Designing a minibinder against a fungal glutaredoxin-like protein

This site on a glutaredoxin-like protein from Agaricomycetes poses a mixed chemical problem. Its loops present a tyrosine and a tryptophan beside aliphatic side chains and exposed backbone, with lysines and an arginine around the edge. A binder must cover nonpolar surface while accommodating the polar groups among it.

Target sequence: MGLTLVMAARIPRIPRFTLFSGPNCSLCDIAKGELAKVRKTRSFQLDTINIQDKGQEQWKKKYVYWIPALHLEGKEIAKGRWDAQTVMTALAEWDKKNEQPPAPGTPPTTPQA

Starting binder, 70 residues: GEEEERDLREAAERLRDAVRQADELIAAGDVAQLRYWRRAIGDDLRTEPGVNRRVLLRLRRRVVAALAAQ

Predicted starting complex, target first:
């Protein structure tokens, strides 16, 4: 009995991007347009962090000279100048990893007698 | 103290990375990013003391000159 028999259907997983951006950044506006092109063929969630916001000092320190920067599922996949093809390549790699056999997951709760 | 010295070292590393990227942006003619950098450098100049301030002023001069040449 394989694990696939235990899971009758796989729930589709929508990738999550985080765009690191800031005010008066025309390349950031271009990057948003490139992400919109990707969205024509792939669903994804997009969170945007303004690196100038209070509480974002660690990201400002890392990215102030590199915005727009983009993470996929918490991993940096692009910074500076990038386009829709860069994003699609990263999605293809993420899709392959998601097709990996399920990892051993939840720690079991073992009842004691 | 040691915390202040560590902060200065980290700022210097960030600026060294920025100087290297500035060369790439100028060579590529990336006007939009250079304009963003000019503003970002101006913001940093309000808070950076000492040696890092001199690096920032030099970087600003390079960015402004590159923008004027466009």
């Amino acid at each position: 009995m394989g694990l696939t028999l235990v899971m009758a259907a796989r729930i589709p997983r929508i990738p999550r991007f985080t765009l690191f951006s800031g005010p008066n950044c025309s390349l950031c506006d271009i990057a948003k347009g490139e992400l919109a092109k990707v969205r024509k063929t792939r669903s994804f969630q997009l969170d945007t962090i303004n690196i100038q916001d209070k509480g974002q000092e660690q990201w400002k320190k890392k990215y102030v000279y590199w915005i727009p920067a983009l993470h996929l599922e918490g991993k940096e996949i692009a910074k500076g100048r990038w386009d829709a093809q860069t994003v699609m390549t990263a999605l293809a790699e993420w899709d392959k990893k998601n097709e990996q056999p399920p990892a051993p997951g939840t720690p079991p709760t073992t009842p004691q007698a | 103290g040691e915390e202040e010295e560590r902060d200065l070292r980290e700022a210097a590393e960030r600026l060294r990375d920025a100087v290297r990227q500035a060369d790439e942006l100028i060579a590529a003619g990336d006007v939009a990013q250079l304009r963003y950098w000019r503003r970002a450098i101006g913001d940093d100049l309000r808070t950076e003391p000492g040696v890092n301030r001199r690096v920032l002023l030099r970087l600003r001069r390079r960015v402004v000159a590159a923008l004027a040449a466009q």

All structures here are computed, and each mutation's effect is judged from a model's rating of the interface rather than by experiment. Mutations are always in the binder, and each variant is compared with the parent sequence, the best design so far.

What does R14K+Q21E do? Result: Predicted affinity is lower, and the model finds no reliable binding mode. The parent's Q21 hydrogen bonds to the backbone of target Y65 and rests on target W66, while its R14 has no stable contact. Glutamate lacks glutamine's hydrogen bond donor, which may matter.

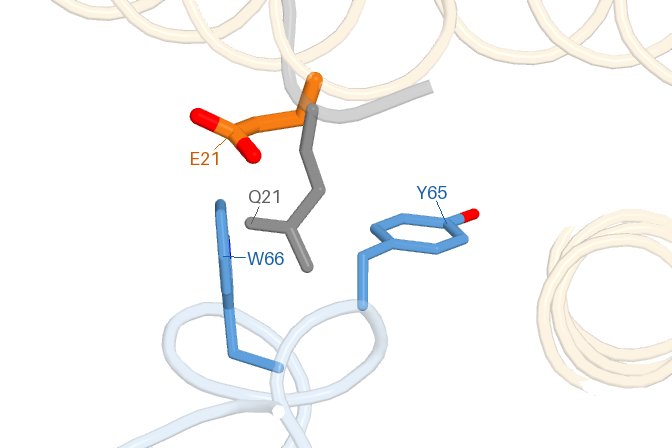
Q21E beside target Y65 and W66, with the old side chain in gray, the new one in orange and target residues in blue. Here and below, any dashes link polar atoms that lie close in one sampled model; a bond that most other predictions lack is treated as absent in the text.

How does Q21I+D30G fare? Result: It is inferior by the score, with no dependable placement. Isoleucine cannot make the hydrogen bond to target Y65, and glycine removes an acid that grazes target L27 and R81. Either loss could contribute.

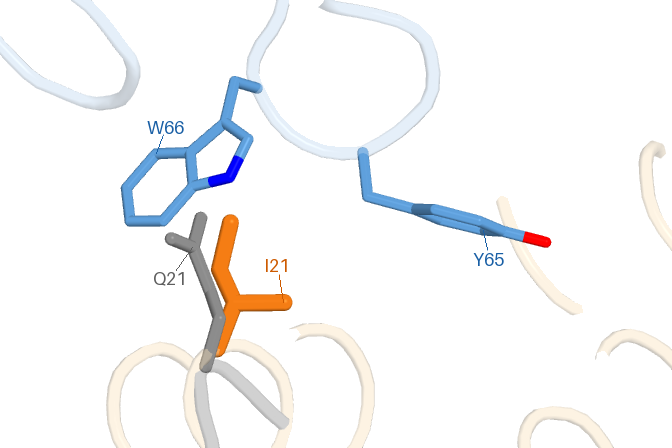
Q21I, overlaid on the parent's pose, near target Y65 and W66.

What about L15A+Q33R+D44G? Result: The predicted effect is strongly negative, and the pose is uncertain. In the parent, binder D44 hydrogen bonds to target Y65, L15 brushes the same tyrosine, and Q33 lies against target L27. The variant trims two neighbors of the tyrosine and puts a charge where the leucine is contacted.

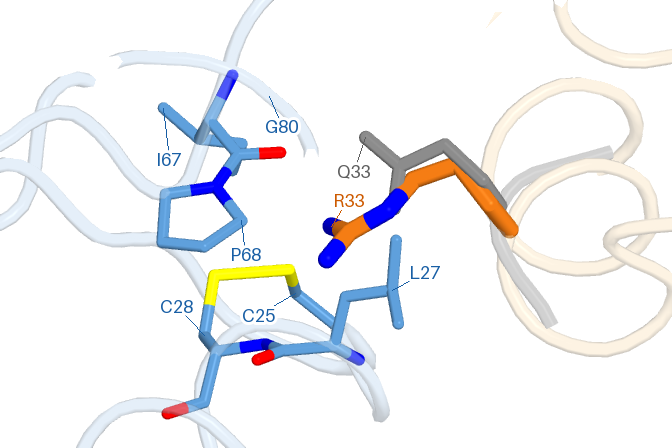
Q33R, overlaid on the parent's pose, near target C25, L27 and I67.

What happens with Q33W+Y36Q? Result: The variant is much less likely to bind, by the model, which cannot place it reliably. Binder Y36 covers target V64 and I67 and hydrogen bonds to the V64 backbone. Glutamine probably cannot do both jobs, and tryptophan may be too bulky beside target L27.

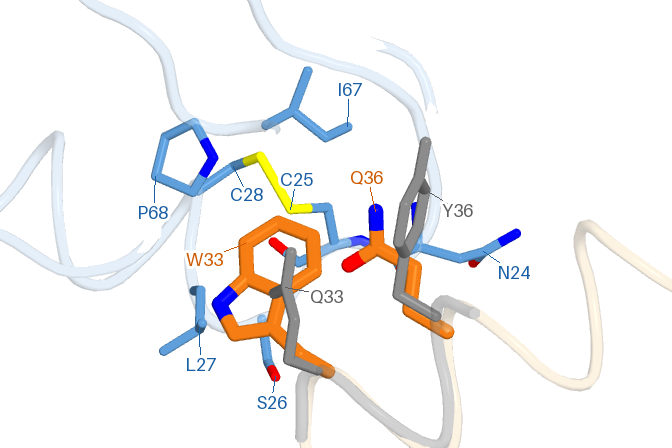
Q33W+Y36Q, overlaid on the parent's pose, near target C25, L27 and I67.

How does the model treat E10R+A18Y? Result: The pair is predicted to be very damaging and leaves no trustworthy pose. Binder E10 has no stable contact, but A18 sits against target Y65, where a large ring may not fit.

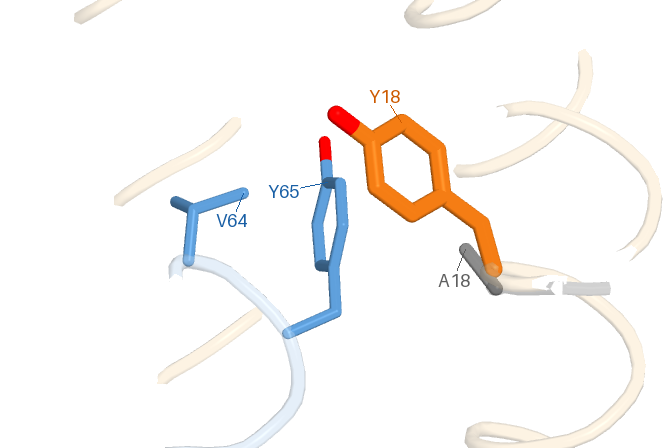
A18Y, overlaid on the parent's pose, near target V64 and Y65.

What comes of E10W+I41F? Result: Predicted affinity is much lower, with the binding mode unresolved. Binder I41 also lies against target Y65, and phenylalanine could crowd it. This variant and the previous one both remove binder E10, so that loss may contribute too.

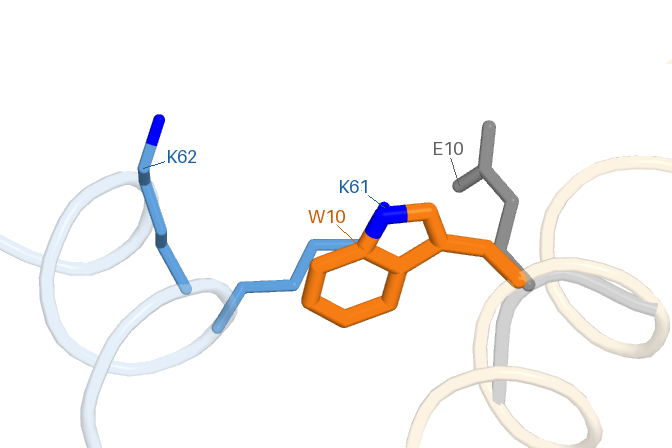
E10W, overlaid on the parent's pose, near target K61 and K62.

What is the effect of E24R+W37F? Result: The variant is far superior by the score and becomes the parent sequence. Binder F37 lies against target Y65 as the tryptophan did, R24 now skims target W66, and R14 gains a hydrogen bond to the backbone of target K61. The smaller ring may let the helices seat better, though neither mutation is tested alone.

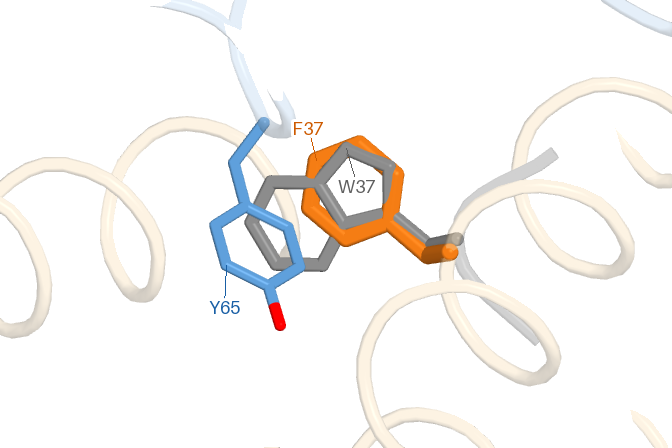
W37F beside target Y65.

What does D17Y+Y36W do? Result: The predicted effect is sharply negative. Binder W36 keeps the tyrosine's contacts and adds target G22, P23, I51 and Q52, while binder D43 pairs with target K60. However, Y17 gives up the salt bridge to target K79, and the binder's Q21, D30 and A40 lose interactions with target W66, R81 and Y65, respectively. The larger rings may shift the binder out of position.

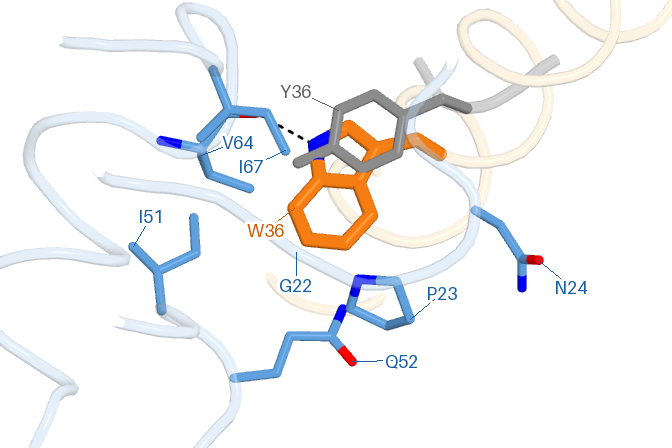
Y36W among target P23, I51, Q52, V64 and I67.

How does Q21R+A28R compare? Result: Predicted affinity is higher, and both mutations are carried forward. Binder R21 lies on target W66 and hydrogen bonds to the Y65 backbone, a double role suited to its long chain and donor-rich tip. Binder R28 reaches target R81, which alanine did not, and their packing may offset the like charges. The gain comes despite binder Q33 losing hydrogen bonds to target S26 and I67.

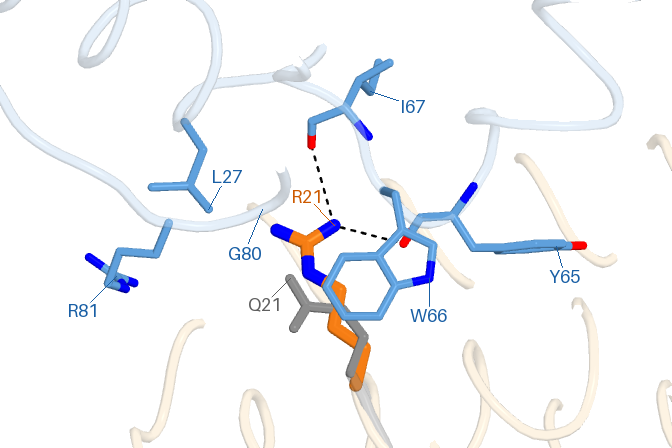
Q21R near target Y65, W66, I67 and G80.

What about R28Q+R39K+I41M? Result: By the model, this variant is far less likely to bind. Binder Q28 no longer reaches target R81, and M41 touches target Y65 without the backbone hydrogen bond that I41 made. Binder R14 also loses its hydrogen bond to target K61. At position 39, either side chain only grazes target N24, so the other mutations seem likelier causes.

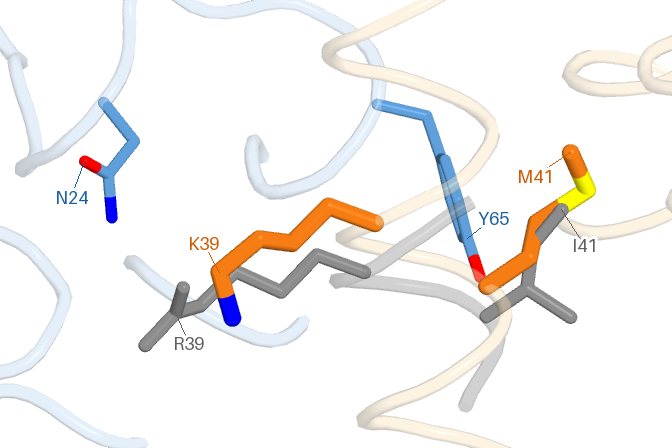
I41M+R39K near target Y65 and N24.

What follows from D17R+Y36R? Result: The pair is predicted to be severely damaging, and no convincing pose emerges. Binder D17 rested on target W66, and Y36 covered target C25, V64 and I67. Arginine is probably a poor substitute on that nonpolar patch, and at position 17 it may be repelled by target K79.

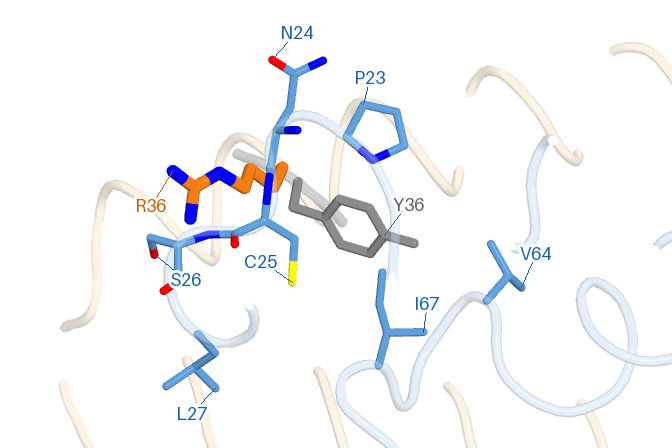
Y36R, overlaid on the parent's pose, near target C25, V64 and I67.

How does R21F+L56S fare? Result: It is markedly inferior by the score. Binder F21 contacts target W66 and G80 but cannot hydrogen bond to the Y65 backbone, and S56 loses the leucine's light touch on Y65. Binder Q33 regains hydrogen bonds to target S26, while R14 leaves target K61. Packing alone seems insufficient at position 21.

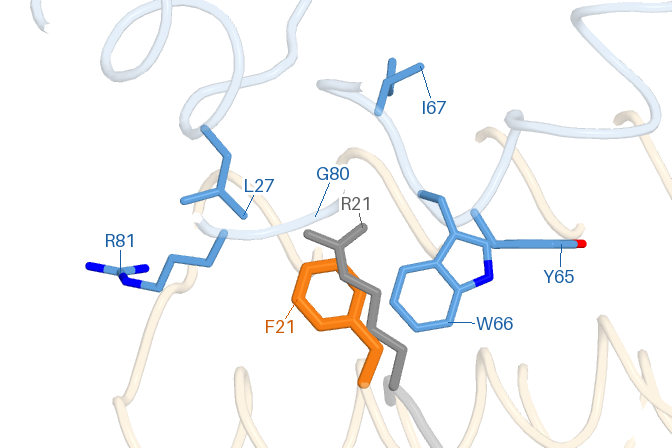
R21F near target Y65, W66 and G80.

What does A12P+Q33M+G42E bring? Result: The set is predicted to be advantageous and joins the parent sequence. Binder M33 covers target C25 as well as L27, a nonpolar patch that suits a flexible, hydrophobic chain. Binder D43 gains a salt bridge to target K60, although R14 loses its hydrogen bond to target K61. Neither P12 nor E42 has a stable target contact, but indirect effects remain possible.

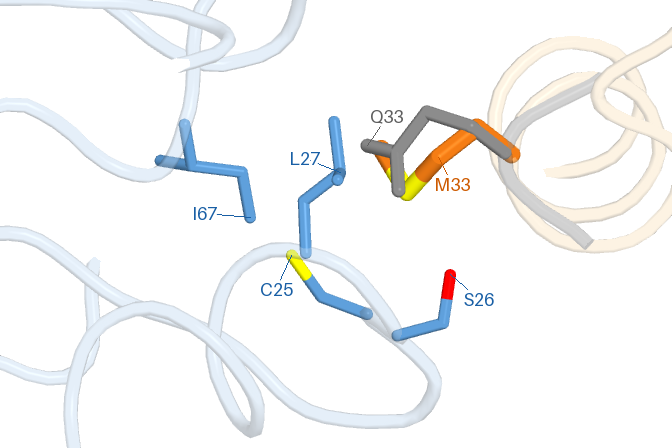
Q33M near target C25, S26 and L27.

What happens with D17W+A18G? Result: The pair is predicted to be tolerated, with about the same rating, and is not carried forward. Binder W17 stays on target W66 without the salt bridge to K79, while G18 only brushes target Y65 and W66. That salt bridge appears dispensable here, although gains and losses could be cancelling.

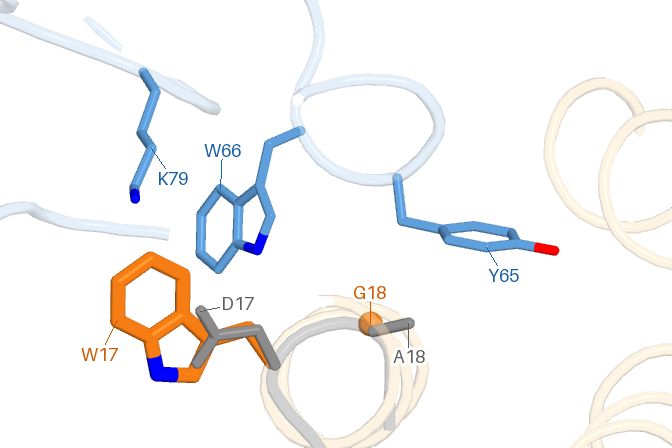
D17W+A18G near target Y65, W66 and K79.

What is the effect of R21Q+F37W, which restores two starting residues? Result: Predicted affinity is much lower. Binder Q21 still touches target W66 but loses arginine's contact with G80 and its hydrogen bonds to the backbone of Y65 and I67. Binder W37 remains on target Y65, and the binder's D30 and M33 pick up target S26. The drop supports R21, F37 or both.

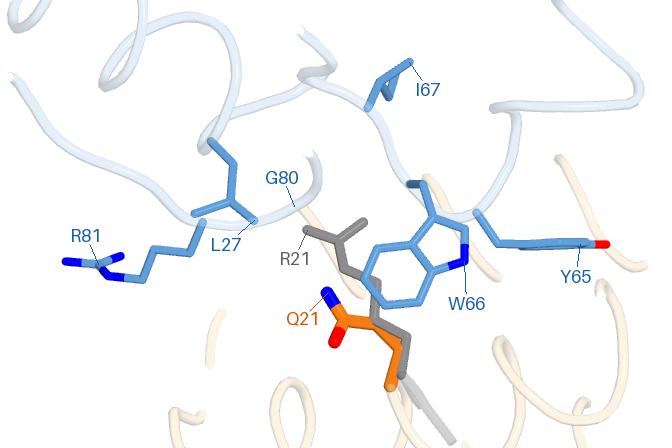
R21Q near target Y65, W66, I67 and G80.

How does R21S+R28I compare? Result: The predicted effect is strongly negative. Neither new side chain holds a stable target contact, probably because both are too short. The arginines' interactions with target Y65, W66, I67, G80 and R81 disappear, and binder R14 comes away from target K61.

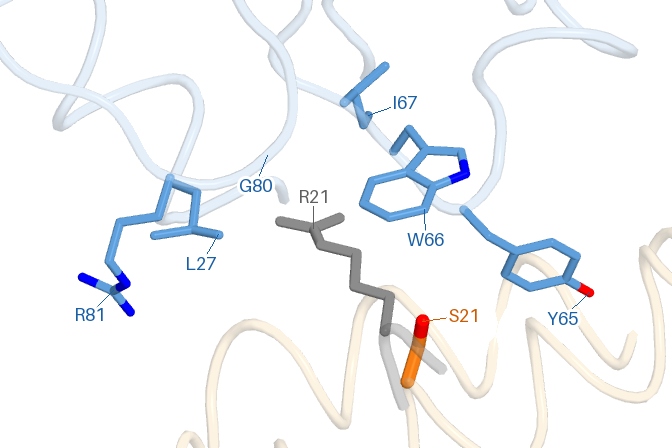
R21S near target Y65, W66, I67 and G80.

The best design overall carries A12P+Q21R+E24R+A28R+Q33M+W37F+G42E. It is far superior to the start by the score, and the model is confident in its interface.

Final sequence: GEEEERDLREAPERLRDAVRRADRLIARGDVAMLRYFRRAIEDDLRTEPGVNRRVLLRLRRRVVAALAAQ

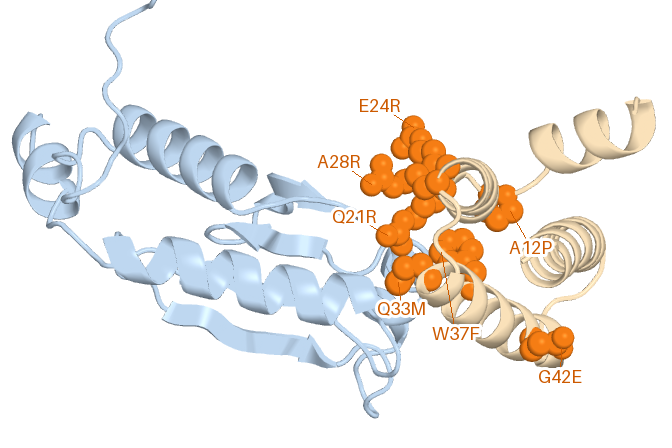
The final complex, with the target in pale blue, the binder in pale orange and side chains that differ from the start as orange spheres.

What does this target want from a binder? The predictions favor a close fit around target Y65, with a small residue at binder position 18, phenylalanine at 37, alanine at 40, isoleucine at 41 and a hydrogen-bonding aspartate at 44. They favor arginine at 21 to cover target W66 and bond to the neighboring backbone, tyrosine at 36 over target V64 and I67, and methionine at 33 over target C25 and L27. At the rim, the best design sets its D17, D30 and D43 against target K79, R81 and K60, and its R14 and R28 against target K61 and R81.

Because mutations come in groups, the case for any single residue is an inference. The predictions argue against large rings at binder positions 18 and 41, replacing Y36, or exchanging R21 for a side chain that is shorter or cannot donate hydrogen bonds. Extra contacts at one position seem to be a poor trade when the interactions around target Y65 and W66 suffer.